User: What surface does this nanobody cover on its target, a DSBA-like thioredoxin domain protein from Streptomyces?

Target: MSDSTPVGTTARPVLDVWCELQCPDCRTALDDLRALRARYGDRLELRLRHFPLEKHKYAFAGAQAAEEAAVQGQGWAYVEAVLGRVEELERKGEPFLVKVARELGLDAEEFDTALIDGRHILIVDADQAEGKAIGVTGTPTYVIGDERLDGGKSQEGLRERIEEIADRLLGEREA

Starting nanobody: DVQLVESGGGLVQPGGSLRLSCAASESISDFEYLAWYRQGPGEQRELVAVILYAGHTKYADSVKGRFTISRDNAKNMVYLLMSNLRPEDTAVYYCNRVGWTPWGQGTQVTVSS

Advisor: It covers a largely helical patch, where the target's F60, I121 and L122 offer hydrophobic surface among polar residues such as E54, D117 and D125. Numbering runs sequentially along each chain, without an antibody scheme. All structures and changes in binding here are predictions, not measurements.

User: The first step is L52→M/V98→P/T101→S. The binder's L52 rests on the target's I121, V98 meets F60, and T101 hydrogen-bonds to E54. What happens?

Advisor: The combination is predicted to impair binding severely. No reliable pose emerges, and the blame cannot be assigned to any one edit.

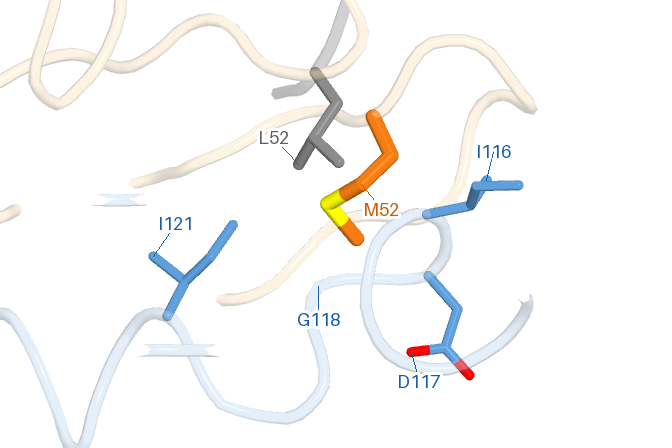
L52→M near the target's I116, D117, G118 and I121, with the old side chain gray, the new one orange and target residues blue. Each close-up shows one of several predicted models, with close polar atoms joined by dashes; only those that persist from model to model count as bonds in the text.

User: What about H56→R, in CDR2? The histidine lies against the target's I116 and D117.

Advisor: It is far inferior by the score, with no dependable placement. Arginine could in principle pair with aspartate, but may be too long here.

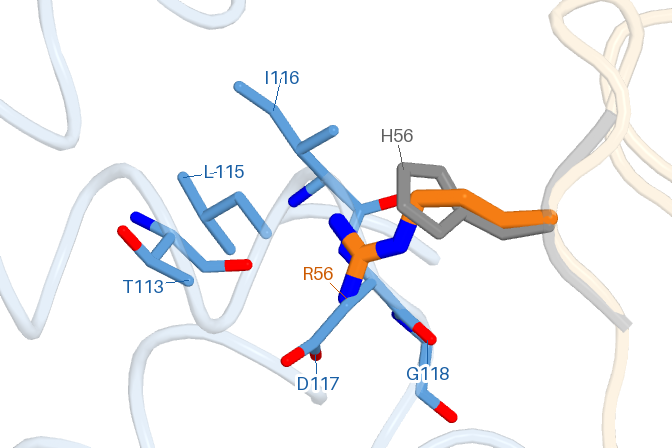
H56→R, overlaid on the earlier pose, near the target's I116, D117 and G118.

User: And K58→N, where the lysine leans on the target's G118 and R119?

Advisor: This is predicted to improve binding greatly and becomes the incumbent. Asparagine hydrogen-bonds to the backbone of D117 and G118, while the binder's V98 gains contact with I121. A short amide probably suits this exposed backbone, and it removes a positive charge beside R119.

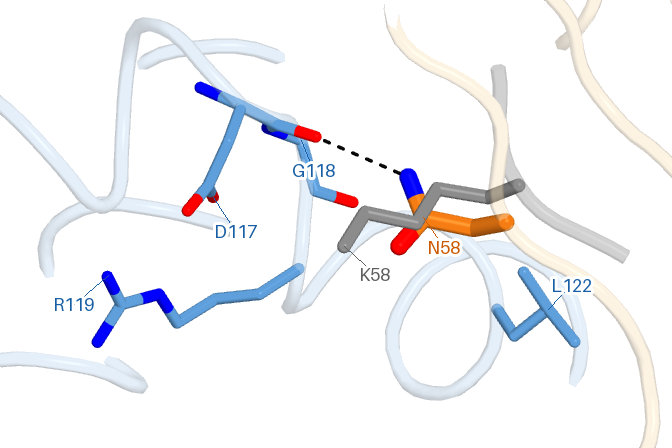
K58→N beside the target's D117, G118, R119 and L122.

User: The binder's A54 makes no lasting target contact. How does A54→G fare?

Advisor: It is level by the score, so the incumbent stays. Glycine makes no steady contact either, suggesting the methyl group contributes little.

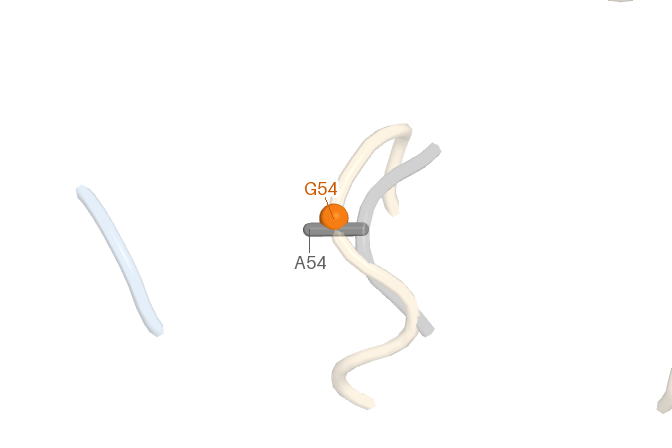
A54→G, with no target residue near enough to draw.

User: V50 sits against the target's I121. What does V50→I do?

Advisor: Binding is predicted to be sharply impaired, and the complex cannot be modelled with confidence. The fit may be too snug for an extra carbon.

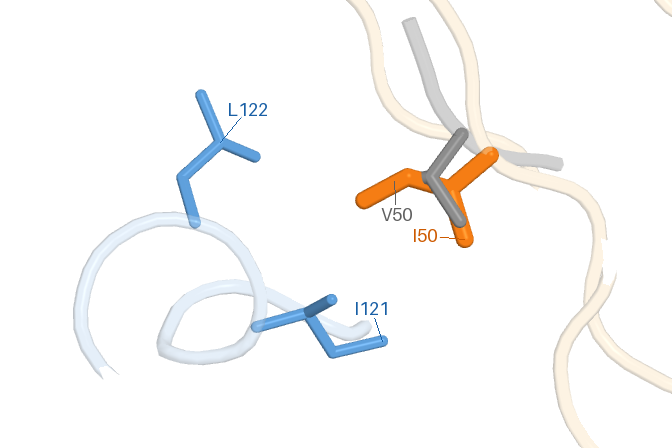
V50→I beside the target's I121 and L122.

User: In CDR3, G99 only grazes the target's E54, D125 and Q128. What about G99→E?

Advisor: Predicted binding is essentially unchanged, and the edit is dropped. Glutamate reaches F60, but the binder's V98 loses I121. Placing an acid near the target's acids may offset the added packing.

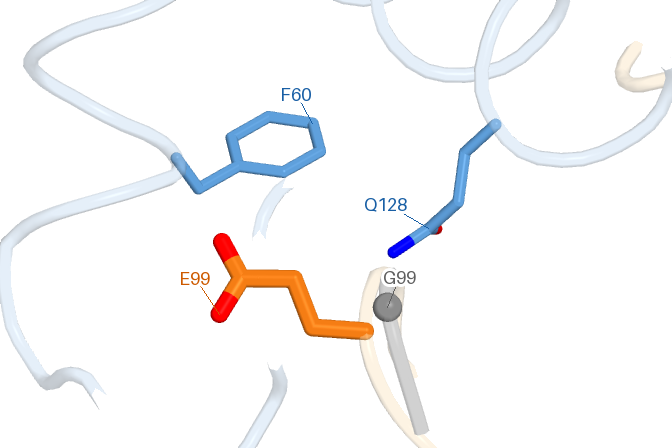
G99→E near the target's F60 and Q128.

User: Next is Y59→V. The tyrosine just brushes the target's L122.

Advisor: By the score, it is far inferior. Valine still brushes L122, and the binder's L52 adds contact with G118, so the contacts don't explain the loss.

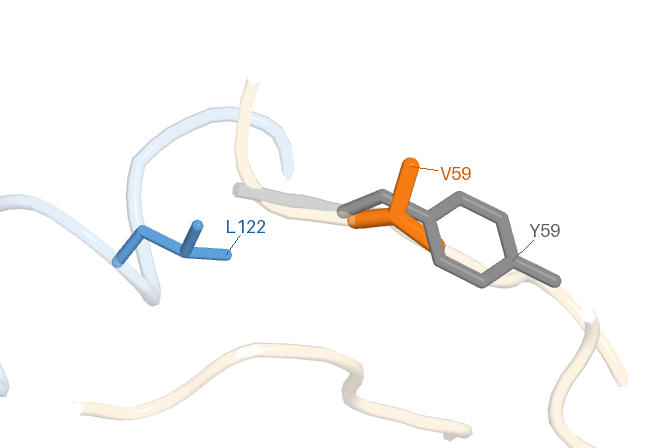
Y59→V beside the target's L122.

User: How about L52→R/N58→L/G99→Y? L52 contacts the target's I121, N58 bonds to the D117 and G118 backbone, and G99 skims E54, D125 and Q128.

Advisor: Together they are predicted to impair binding heavily, leaving no credible pose. Leucine cannot make the amide's hydrogen bonds, though either of the other edits could also be responsible.

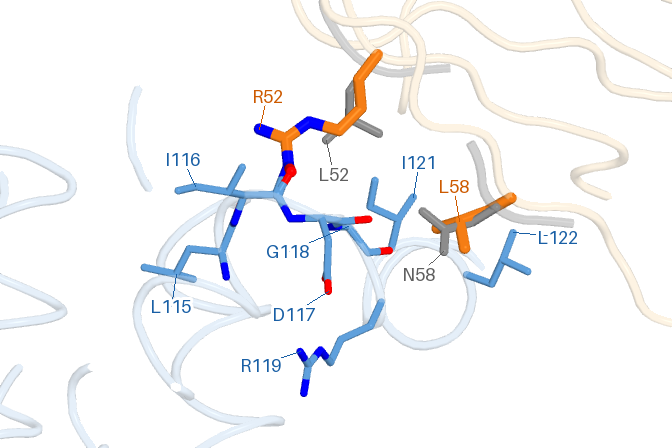
L52→R and N58→L near the target's D117, G118, R119 and I121.

User: Back at H56, against the target's I116 and D117, what comes of H56→N?

Advisor: It is inferior by the score. Asparagine keeps D117 but loses I116. With both a longer and a smaller replacement faring worse, histidine's ring seems well sized to span those residues.

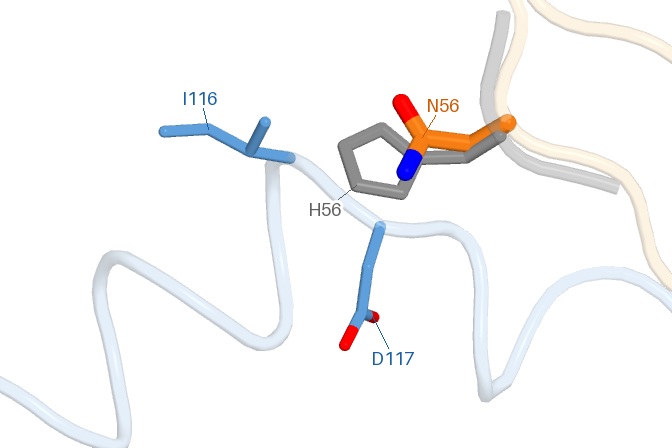
H56→N beside the target's I116 and D117.

User: Now V50→E/Y59→L/G99→P. V50 meets the target's I121, Y59 grazes L122, and G99 lightly touches E54, D125 and Q128.

Advisor: This step is far inferior by the score and yields no trustworthy pose. Burying an acid against I121 could be costly, as could stiffening CDR3, but the effects cannot be separated.

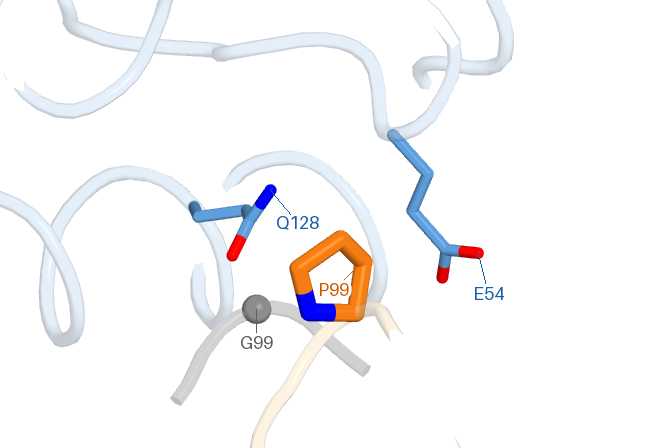
G99→P, overlaid on the earlier pose, near the target's E54 and Q128.

User: What of G99→V alone, replacing that faint contact with the target's E54, D125 and Q128?

Advisor: It is predicted to improve binding and takes over as the incumbent. Valine nestles against the target's P52, E54, F60 and Q128, although the binder's V98 loses I121. A compact, uncharged side chain apparently fills this space better than glycine or glutamate.

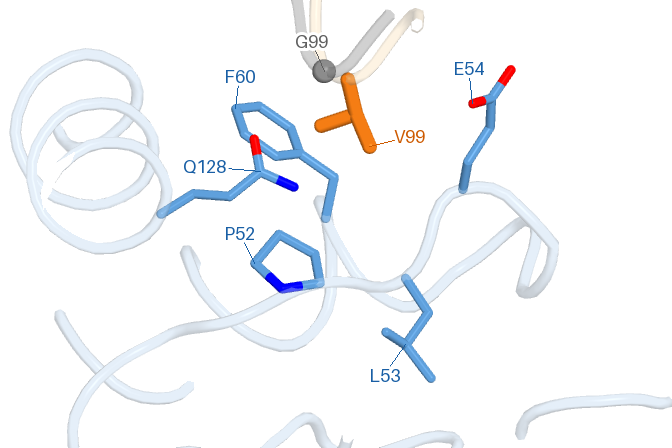
G99→V among the target's P52, E54, F60 and Q128.

User: Then comes E32→K/N58→Q/V99→N. E32, in CDR1, sits near the target's like-charged E94. N58 bonds to the D117 and G118 backbone, and V99 contacts P52, E54, F60 and Q128.

Advisor: The result is superior by the score, and all three edits carry forward. K32 forms a salt bridge with E94. Q58 keeps the D117 backbone bond and lies against G118 and R119, while N99 touches F60 and hydrogen-bonds to Q128. Turning repulsion into attraction plausibly helps, but no edit can be credited alone.

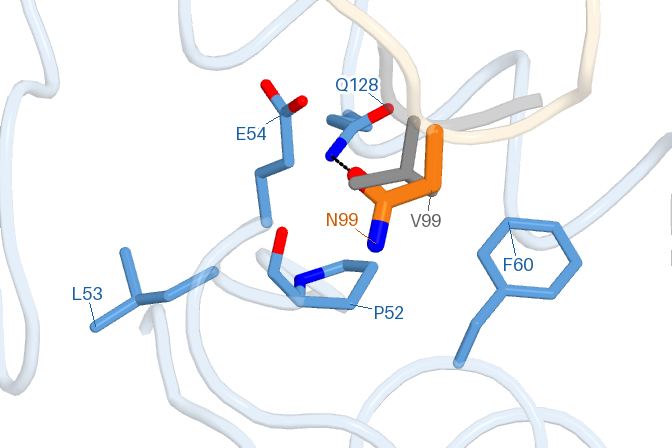
V99→N among the target's P52, E54, F60 and Q128.

User: And Y33→A/L52→E/T101→M? Y33 presses on the target's F60 and I121 and hydrogen-bonds to Q64. L52 now covers G118 and I121, and T101 bonds to E54.

Advisor: These are predicted to impair binding drastically, with no convincing pose. Losing an aromatic ring, adding charge beside I121 and removing a hydroxyl could each contribute.

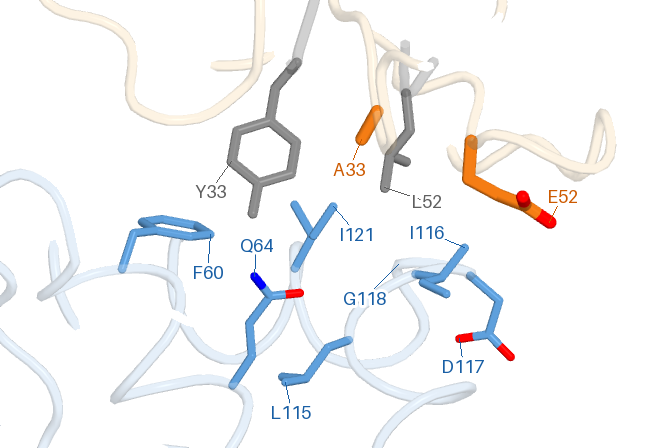
L52→E and Y33→A near the target's F60, Q64, G118 and I121.

User: What does L52→P do by itself, given leucine's contact with the target's G118 and I121?

Advisor: It is inferior by the score. Proline meets D117 instead. The binder's K32 and Y33 bond to the backbone of the target's L115, and K32 touches I116. However, Y33 loses F60 and Q64, and the binder's Y37 loses its hydrogen bond to D125. Proline seems to shift the binder into a poorer fit.

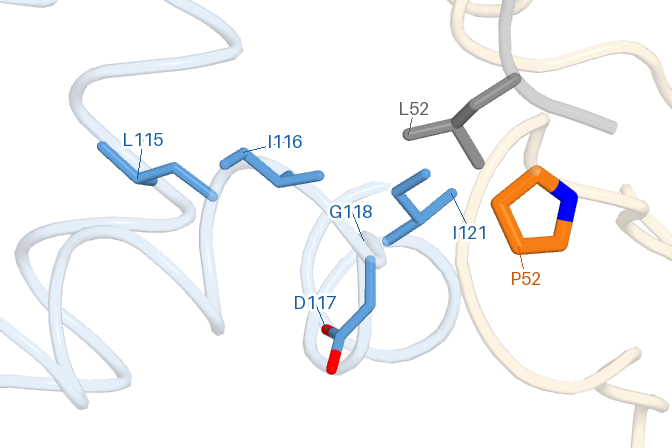
L52→P near the target's D117, G118 and I121.

User: W100 rests against the target's E54. How does W100→Y compare?

Advisor: Predicted binding is about the same, so tryptophan stays. Tyrosine scarcely reaches E54, suggesting this contact matters little.

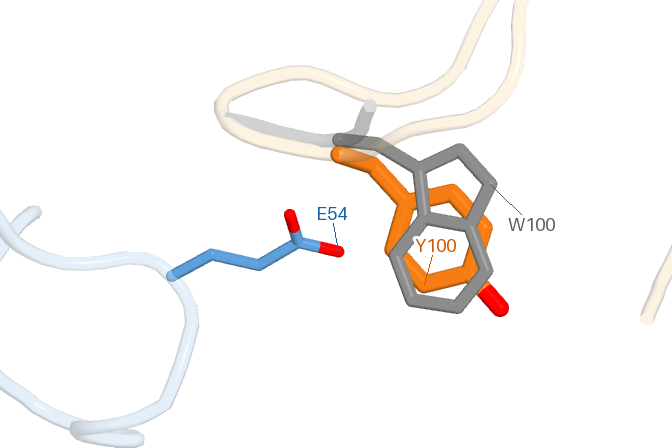
W100→Y beside the target's E54.

User: Which design is best overall?

Advisor: The incumbent, carrying E32→K/K58→Q/G99→N relative to the start. It is far superior to the start by the score, and its interface is modelled with confidence.

Final nanobody: DVQLVESGGGLVQPGGSLRLSCAASESISDFKYLAWYRQGPGEQRELVAVILYAGHTQYADSVKGRFTISRDNAKNMVYLLMSNLRPEDTAVYYCNRVNWTPWGQGTQVTVSS

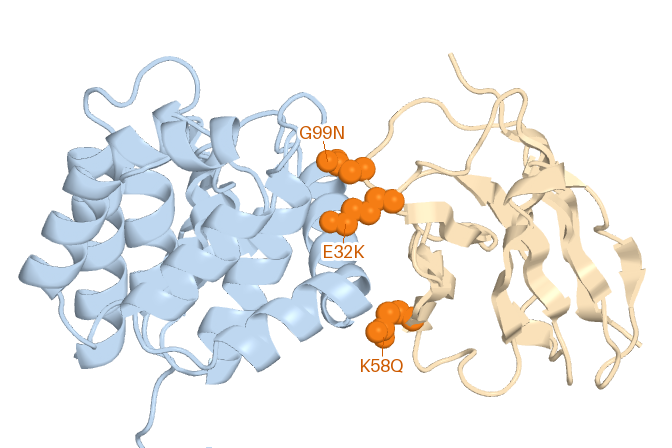
The whole final complex, with the target pale blue, the binder pale orange and side chains differing from the start as orange spheres.

User: So what does this target want from a binder?

Advisor: The predictions favor close packing on the target's F60 and I121, supplied by the binder's Y33, V50, L52 and V98, with H56 spanning I116 and D117. They favor an amide at binder position 58 for the D117 backbone and a compact, uncharged residue at 99 near F60 and Q128. Lysine at 32, facing E94, appears helpful, though it is never tested alone.

The modelled interface also retains the binder's T101 bonding to E54, framework Y37 bonding to D125, and L47 against L122, but no step isolates their value. Binder positions 54 and 100 tolerate the conservative edits tried. The predictions argue against isoleucine at 50, proline at 52, arginine or asparagine at 56, and valine at 59, where tyrosine seems to matter despite its slight contact.